# Nanobody variants against a VOC domain-containing protein

The starting design was a 123-residue nanobody, modelled with all three CDR loops against a patch of helix, strand and loop on a VOC domain-containing protein. Every structure and effect on binding described here was computed, not measured.

Target sequence: MTQAYLEHVNVTVADANKTAALLVDLFDWHIRWSGPARDGGYTVHAGTTDHYLAVYQPSDGQSRNFPKGAPLNHVAIVVDDLDAVEAKVITRGLKPFNHGDYDPGRRFYFFDDNGIEFEIVSYR

Starting design: QVQLVESGGALVQPGGSLRLSCAASGFNILFADMRWYRQAPGKEREWVAGIKSVGGSTSYEDSVKGRFTISRDDARNTVYLQMNSLKPEDTAVYYCAAFKWPGPRGPRPKLYWGQGTQVTVSS

Predicted structure:
């Protein structure tokens, strides 16, 4: 018997290779696949063996703009070394905010260039 | 059809330099983790250096740090290993490898290998 698990989330971005590069750099992820998407776009799958983000670039080359918090609010990633990831976020010109340091761990948030909100968490 | 073809292996004196090349076909190296391994006679194949896919970093086995540099030329779909300050202990067959998923629906990654190129460091 297998437990159902979250395999992937699909996110729409302006430049799939740029977003995938961010994910590989921050999280030490791999590119699982890249190629044409249905409907003429382009997709890059960035993640691990068990789960990934499907990073979709529409064929019209335009970023999409969604109201904050609706319907998907943010994506959370657990990491071992929070400070190392934060340093990389800053190096890429992104702005960490809303730092938390309380039981059971530490965290911060940032928005990528597409307006996707990430929560980065360490329980160490 | 993934294919990796190494070249540049040679006989060189201690302290010398070599540049290995790995020409890839059947996939875009930008979207794979590319690695160099080596295997000395009578020993297991060991990882030497890696360069991650787009946005990723390089990494090195401790004994080669500062002496070896992995790089890539995306336009030529080729990975390089620049080896400086070579020592007799670096004598091995050097293999290029690609860590990638076989296709969009493959659940598991695979490690694809080249044929190897011989590096001999000897006076």
């Amino acid at each position: 018997m297998t437990q159902a698990y979250l395999e992937h989330v699909n996110v729409t971005v302006a430049d799939a290779n740029k977003t995938a590069a961010l994910l590989v750099d921050l999280f030490d992820w791999h590119i699982r696949w890249s190629g044409p998407a249905r409907d003429g776009g382009y997709t890059v799958h960035a993640g691990t063996t068990d789960h990934y983000l499907a990073v979709y670039q529409p064929s019209d080359g335009q970023s999409r703009n969604f109201p904050k918090g609706a319907p998907l609010n943010h994506v959370a990633i657990v990491v071992d070394d929070l400070d190392a990831v934060e340093a990389k976020v800053i190096t890429r010109g992104l702005k960490p905010f809303n730092h938390g340091d309380y039981d059971p761990g530490r965290r911060f948030y940032f928005f990528d260039d597409n307006g996707i909100e990430f929560e980065i968490v360490s329980y160490r | 059809q993934v294919q990796l073809v190494e070249s540049g292996g040679a006989l060189v004196q201690p302290g010398g330099s070599l540049r290995l090349s790995c020409a890839a076909s059947g996939f875009n190296i930008l979207f794979a983790d590319m690695r160099w391994y080596r295997q000395a006679p009578g020993k297991e194949r060991e990882w030497v250096a890696g360069i991650k896919s787009v946005g990723g970093s390089t990494s090195y086995e401790d004994s080669v740090k500062g002496r070896f540099t992995i790089s890539r030329d995306d336009a030529r779909n080729t990975v390089y290993l620049q080896m400086n300050s070579l020592k007799p202990e670096d004598t091995a067959v050097y293999y290029c490898a690609a860590f990638k998923w076989p296709g969009p629906r493959g659940p598991r990654p695979k490690l694809y290998w080249g044929q190897g190129t011989q590096v001999t460091v000897s006076s």

Residues are numbered sequentially along each chain, not by an antibody scheme. In CDR1, Phe31 lay against target Asn17, Ile31 and Ser34, and Asp33 hydrogen-bonded to target His30. In CDR2, Lys52 reached target Asp28, Trp29 and His30, while Ser53 and Val54 met target Ile31. In CDR3, Phe99 and Trp101 leaned on target His30, and Pro104 on target Trp33. Each design below was made from the best design so far, and replacements were carried forward only where stated.

Design 1. Asn28→Thr changed a CDR1 residue that had no lasting contact with the target. The variant was predicted to bind far worse than the starting design. It could not be placed reliably on the target, and the contacts did not explain why, although the asparagine may have helped shape its loop.

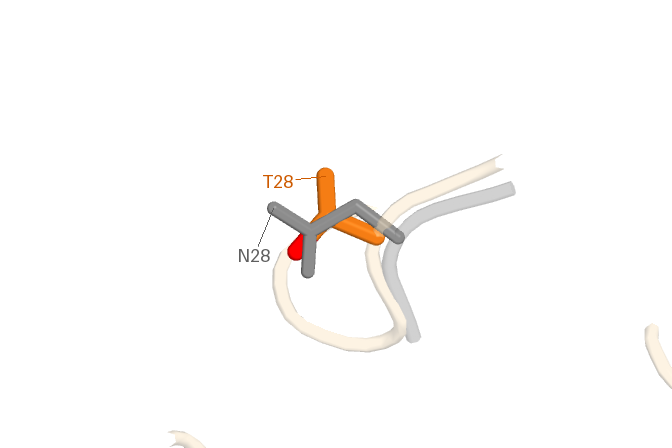
Asn28→Thr, with no target residue near enough to draw; close-ups show the old side chain in gray, the new one in orange and target residues in blue. Throughout, dashed lines are the polar contacts of just the one model drawn; the text goes by what most predictions agree on, which may be fewer bonds.

Design 2. Phe31→Lys replaced the CDR1 ring that lay against target Asn17, Ile31 and Ser34. Set against the starting design, its predicted binding was far inferior. No dependable arrangement of the complex emerged. A flexible, charged side chain was probably a poor substitute for a broad ring covering the target's nonpolar Ile31.

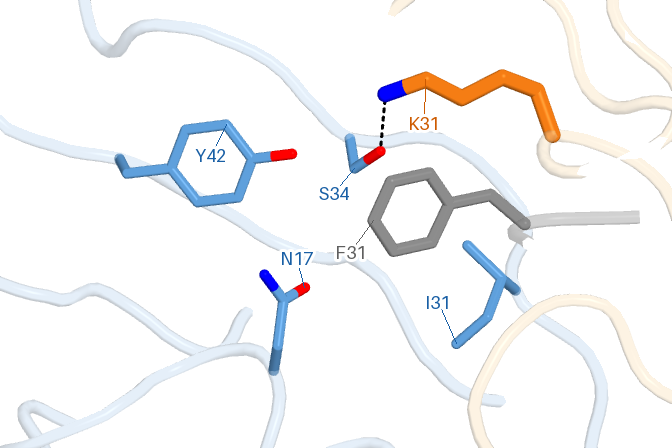
Phe31→Lys, with target Asn17, Ile31, Ser34 and Tyr42.

Design 3. Pro107→Lys altered a CDR3 residue that grazed target Arg32 and Thr49. Our model estimated that it boosted binding, and it was carried forward. The lysine only brushed Thr49, while binder Val54 gained contact with target Val24. The local contacts did not explain the gain, but removing a rigid proline may have let the nanobody settle differently.

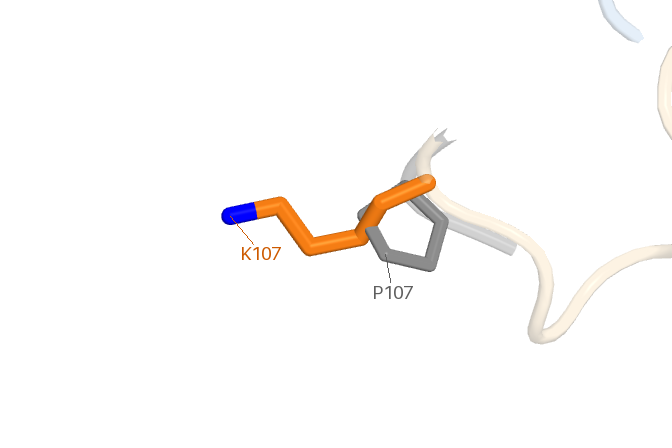
Pro107→Lys, with no target residue close enough to show.

Design 4. Arg108→Ser shortened a CDR3 side chain that rested on target Thr49. This variant was predicted to bind better and became the best design so far. The serine made no persistent contact, so no new interaction accounted for the result. Possibly the arginine's bulk, or its charge beside binder Lys107, had cost more than its contact was worth.

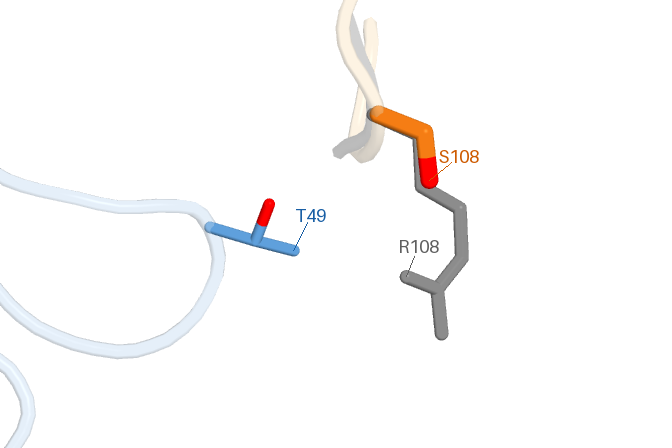
Arg108→Ser, with target Thr49.

Design 5. Pro109→Ile replaced a CDR3 proline in light contact with target Thr49. Compared with the best design so far, its computed binding was much poorer. The model found no convincing placement for it. Since the proline had touched so little, its value probably lay in restraining the loop's backbone.

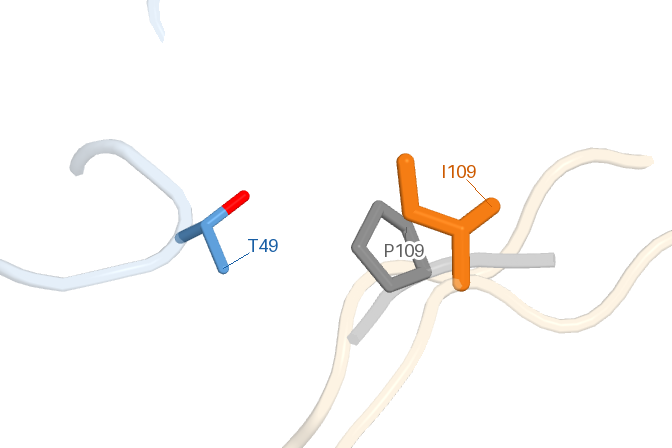
Pro109→Ile, with target Thr49.

Design 6. Val54→Leu + Ser57→Arg changed two CDR2 positions. Val54 had sat against target Ala21, Val24 and Ile31, and Ser57 had no regular partner. The model estimated that the pair improved binding, and both replacements were kept. Leu54 lay against target Asn17, Ala20, Ala21 and Ile31. Arg57 formed a salt bridge with target Asp25, though it also pressed against the like-charged target Lys88. The longer leucine plausibly suited the largely nonpolar surface between helix and strand, and the arginine added a polar link, but neither replacement was tested alone.

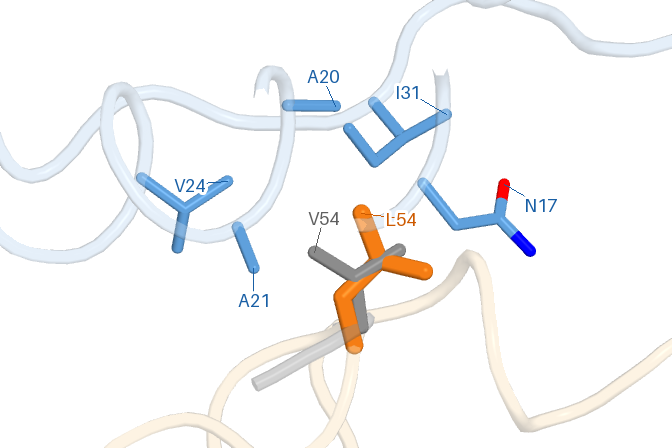
Val54→Leu, with target Asn17, Ala20, Ala21, Val24 and Ile31.

Design 7. Ser53→Tyr enlarged a CDR2 residue that by then only skimmed target Val24 and Ile31. The variant was predicted to bind far worse. The tyrosine hydrogen-bonded to target His30 and lay against it and Ile31. However, binder Asp33 lost its bond to His30, and binder Lys52 lost its packing against target Val24 and Asp28. The large ring appeared to make its contacts by displacing more useful ones.

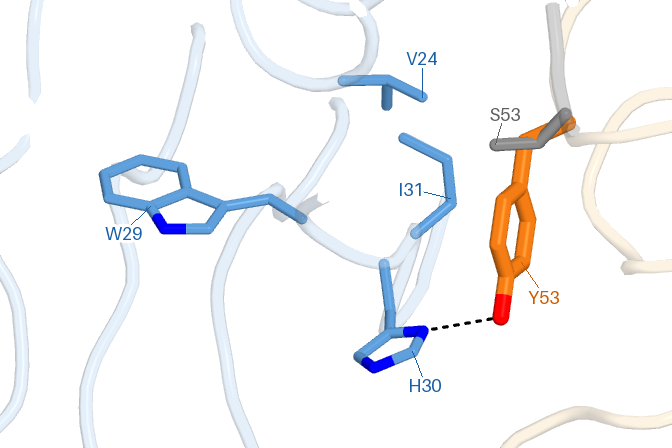
Ser53→Tyr, with target Val24, Trp29, His30 and Ile31.

Design 8. Lys52→Tyr + Phe99→Gln combined changes in CDR2 and CDR3. Lys52 had lain along target Val24 and Asp28, forming a salt bridge with Asp28 and hydrogen bonds to His30 and the Trp29 backbone. Phe99 had leaned on His30. Against the best design so far, modelled binding was far inferior. The complex had no trustworthy geometry. Tyrosine could not supply lysine's charge, nor glutamine an aromatic face, and either loss may have been responsible.

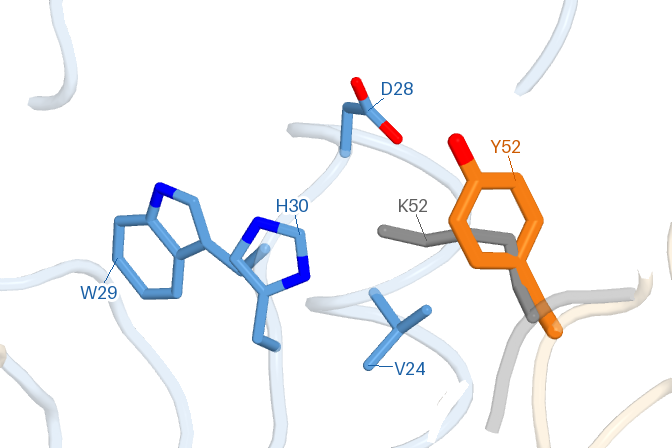
Lys52→Tyr, with the variant overlaid on the earlier design's pose beside target Val24, Asp28, Trp29 and His30.

Design 9. Asp33→Ile put a nonpolar side chain where CDR1 had hydrogen-bonded to target His30. Our model estimated that this greatly diminished binding. The isoleucine still touched His30, but binder Lys52 lost its hydrogen bonds to target Trp29 and His30, along with its packing against Asp28. This suggested that the aspartate helped organize a polar network that nonpolar contact could not maintain.

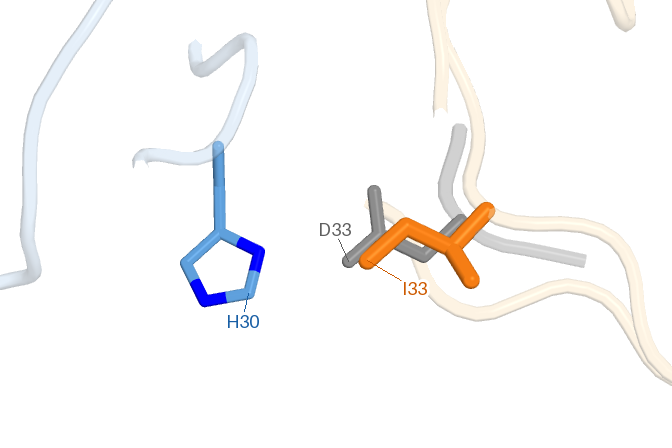
Asp33→Ile, with target His30.

Design 10. Phe99→Leu + Trp101→Gln replaced two CDR3 aromatics that touched target His30, the tryptophan also reaching target Arg32 and Thr48. The variant was expected to bind much more weakly. Leu99 made no sustained contact, and Gln101 kept only Arg32. Binder Pro109 now met His30, but binder Asp33 and Lys52 both lost their hydrogen bonds to it. The rings may have held the nanobody in register around that histidine, though their separate roles were not resolved.

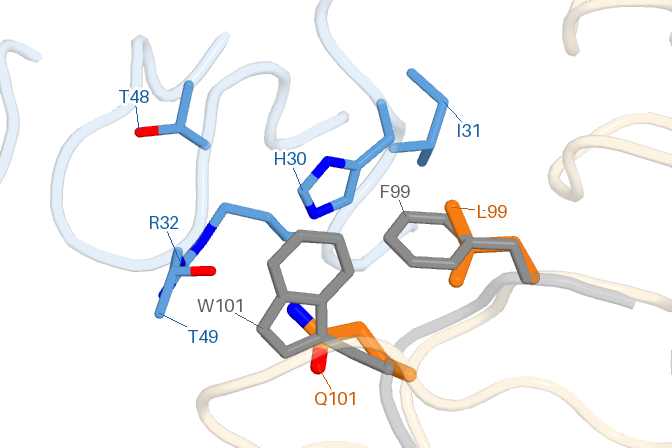
Phe99→Leu + Trp101→Gln, with target His30, Ile31, Arg32, Thr48 and Thr49.

Design 11. Phe99→Tyr added a hydroxyl to the CDR3 ring beside target His30. Set against the best design so far, its predicted binding was about the same, and the phenylalanine stayed. The tyrosine also rested on His30, suggesting that the ring provided the contact and the hydroxyl was merely tolerated.

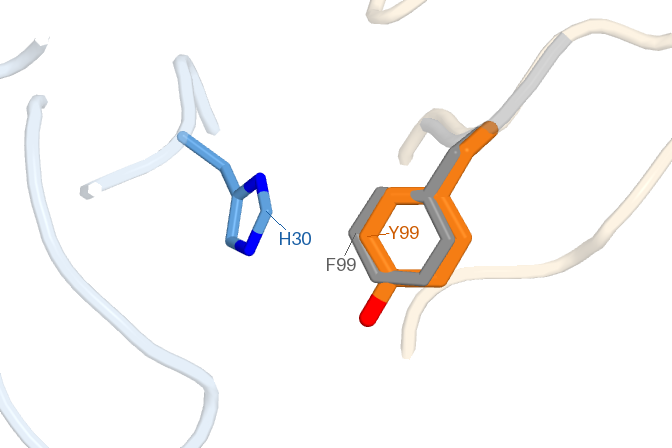
Phe99→Tyr, with target His30.

Design 12. Arg57→Asn replaced the CDR2 residue that paired with target Asp25 and lay against target Lys88. The model estimated essentially no change in binding, so the arginine was retained. The asparagine hydrogen-bonded to Asp25 and no longer met Lys88. Giving up the salt bridge may have been offset by that bond and by relief from charge repulsion.

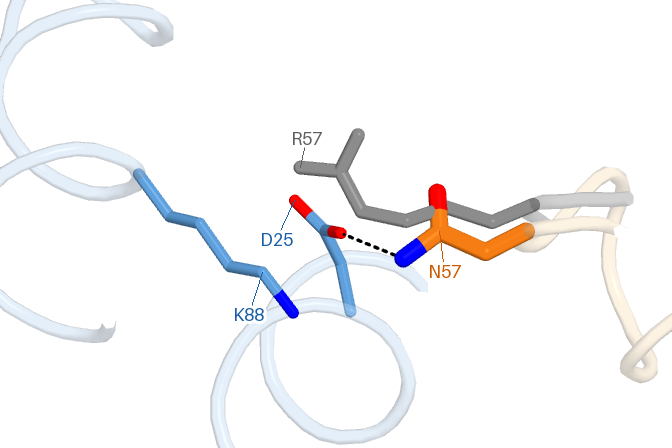
Arg57→Asn, with target Asp25 and Lys88.

Design 13. Pro104→Ile changed the CDR3 residue resting on target Trp33. The variant was predicted to bind about as well and was not carried forward. The isoleucine kept the same contact, so either aliphatic side chain seemed adequate against the tryptophan's ring.

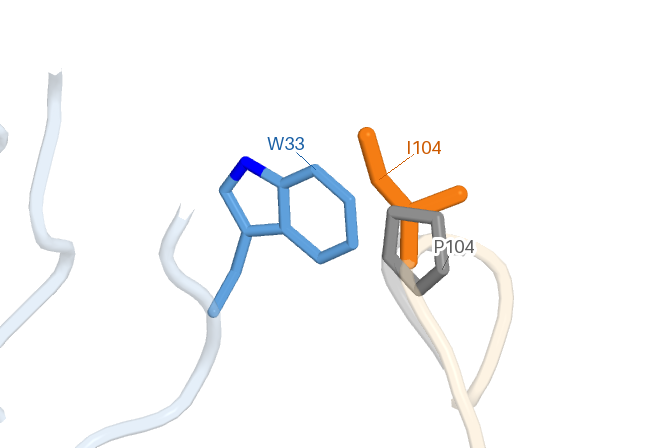
Pro104→Ile, with target Trp33.

Design 14. Leu30→Ile altered the branching of a CDR1 side chain with no consistent target contact. Its computed binding was comparable to that of the best design so far, which kept the leucine. The isoleucine likewise stayed off the target. Neighbouring binder Phe31 lost its contact with target Asn17, apparently at little cost.

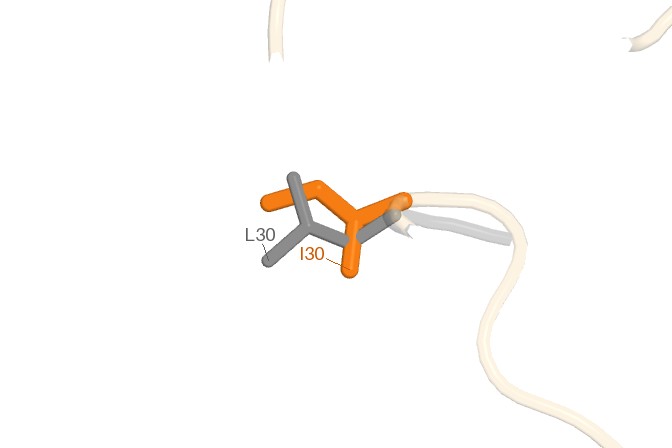
Leu30→Ile, with no target residue near enough to appear.

Design 15. Phe31→Pro + Pro109→Ser replaced the CDR1 ring on target Asn17, Ile31 and Ser34, and the CDR3 proline that grazed target Thr49. Our model estimated that binding fell sharply. It could not settle on a position for the nanobody. Lost aromatic packing and altered loop shapes were both plausible causes, since each position had already fared badly with a different single replacement.

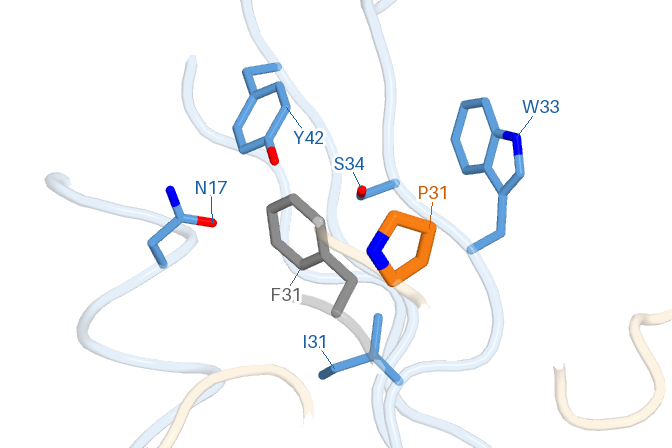
Phe31→Pro, with target Asn17, Ile31, Trp33, Ser34 and Tyr42.

Design 16. Lys52→Tyr + Trp101→Glu changed the CDR2 lysine bonded to target Asp28, Trp29 and His30, and the CDR3 tryptophan spanning target His30, Arg32 and Thr48. The variant was predicted to bind far worse. Its placement was too uncertain to assign contacts. Losing the lysine's polar bonds, the tryptophan's broad surface or both could have explained the result.

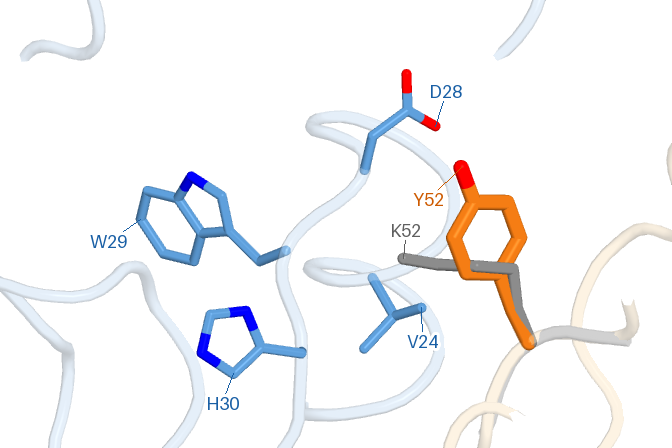
Lys52→Tyr, with target Val24, Asp28, Trp29 and His30.

Design 17. Asp33→Glu + Arg57→Lys preserved the charges of the CDR1 partner of target His30 and the CDR2 partner of target Asp25. Compared with the best design so far, predicted binding was inferior. Glu33 still hydrogen-bonded to His30, whereas Lys57 lacked the salt bridge and remained near the positive target Lys88. Uncompensated repulsion was a likely contributor, although a cost from the longer glutamate could not be excluded.

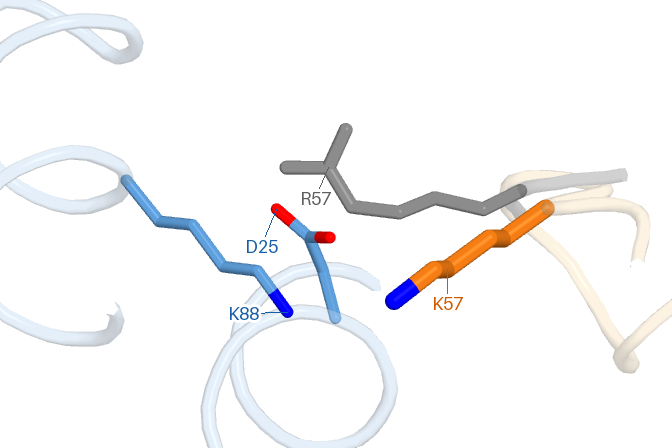
Arg57→Lys, with target Asp25 and Lys88.

Design 18. Lys52→Gly + Ser108→Met removed the CDR2 side chain that met target Val24, Asp28, Trp29 and His30, and lengthened a CDR3 residue that by then brushed target Thr49. The model estimated that binding was greatly diminished. Gly52 had no stable contact, while Met108 rested on Thr49 and binder Lys107 gained a salt bridge with target Glu7. These additions probably could not make up for the missing Lys52 side chain, though bulk at position 108 may also have hurt.

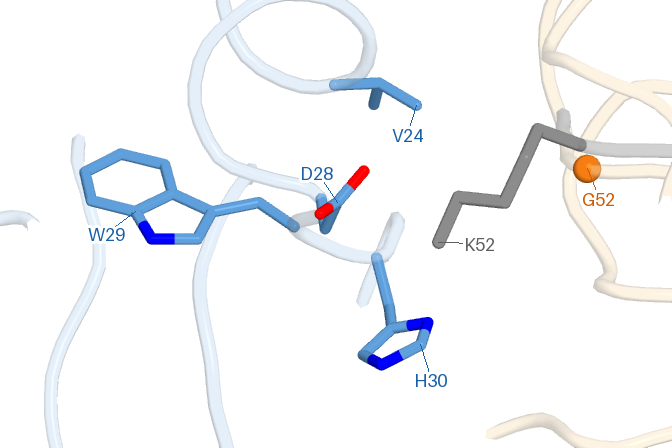
Lys52→Gly, with target Val24, Asp28, Trp29 and His30.

The best design overall was design 6, which carried Val54→Leu + Ser57→Arg + Pro107→Lys + Arg108→Ser. It was predicted to bind far better than the starting design, and its interface was modelled with confidence.

Final design: QVQLVESGGALVQPGGSLRLSCAASGFNILFADMRWYRQAPGKEREWVAGIKSLGGRTSYEDSVKGRFTISRDDARNTVYLQMNSLKPEDTAVYYCAAFKWPGPRGKSPKLYWGQGTQVTVSS

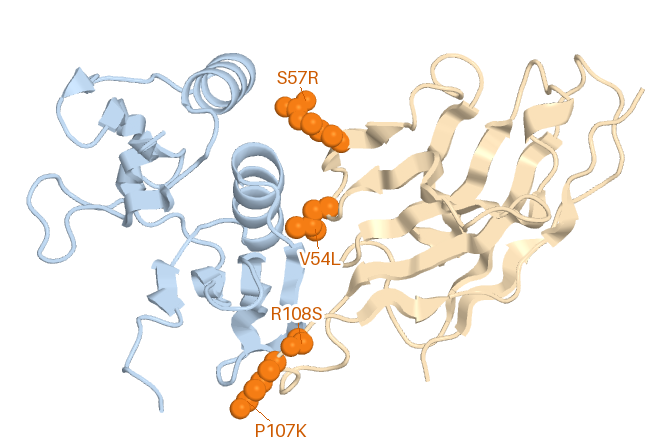
The whole final complex, with the target in pale blue, the binder in pale orange and the side chains that differ from the start as orange spheres.

For this target, the predictions favored a binder that surrounded target His30 with both polar and aromatic partners. Binder Asp33 and Lys52 supplied the hydrogen bonds, with the lysine also engaging target Asp28 and the Trp29 backbone. Phenylalanine or tyrosine at binder position 99 and tryptophan at 101 supplied the rings, although Lys52 and Trp101 were only ever replaced alongside another residue. Around that core, the favored binder had phenylalanine at 31 and an aliphatic residue such as leucine at 54 to cover target Ile31. It had arginine or asparagine at 57 to reach target Asp25, and proline or isoleucine at 104 against target Trp33. At the edge of the interface, lysine was preferred to proline at 107, and serine to arginine at 108.

The predictions argued against a large ring at binder position 53, a nonpolar residue at 33, lysine at 31, and designs that gave up Lys52 or the CDR3 aromatics. They also favored leaving binder Asn28 and Pro109 in place, even though these made little or no contact with the target.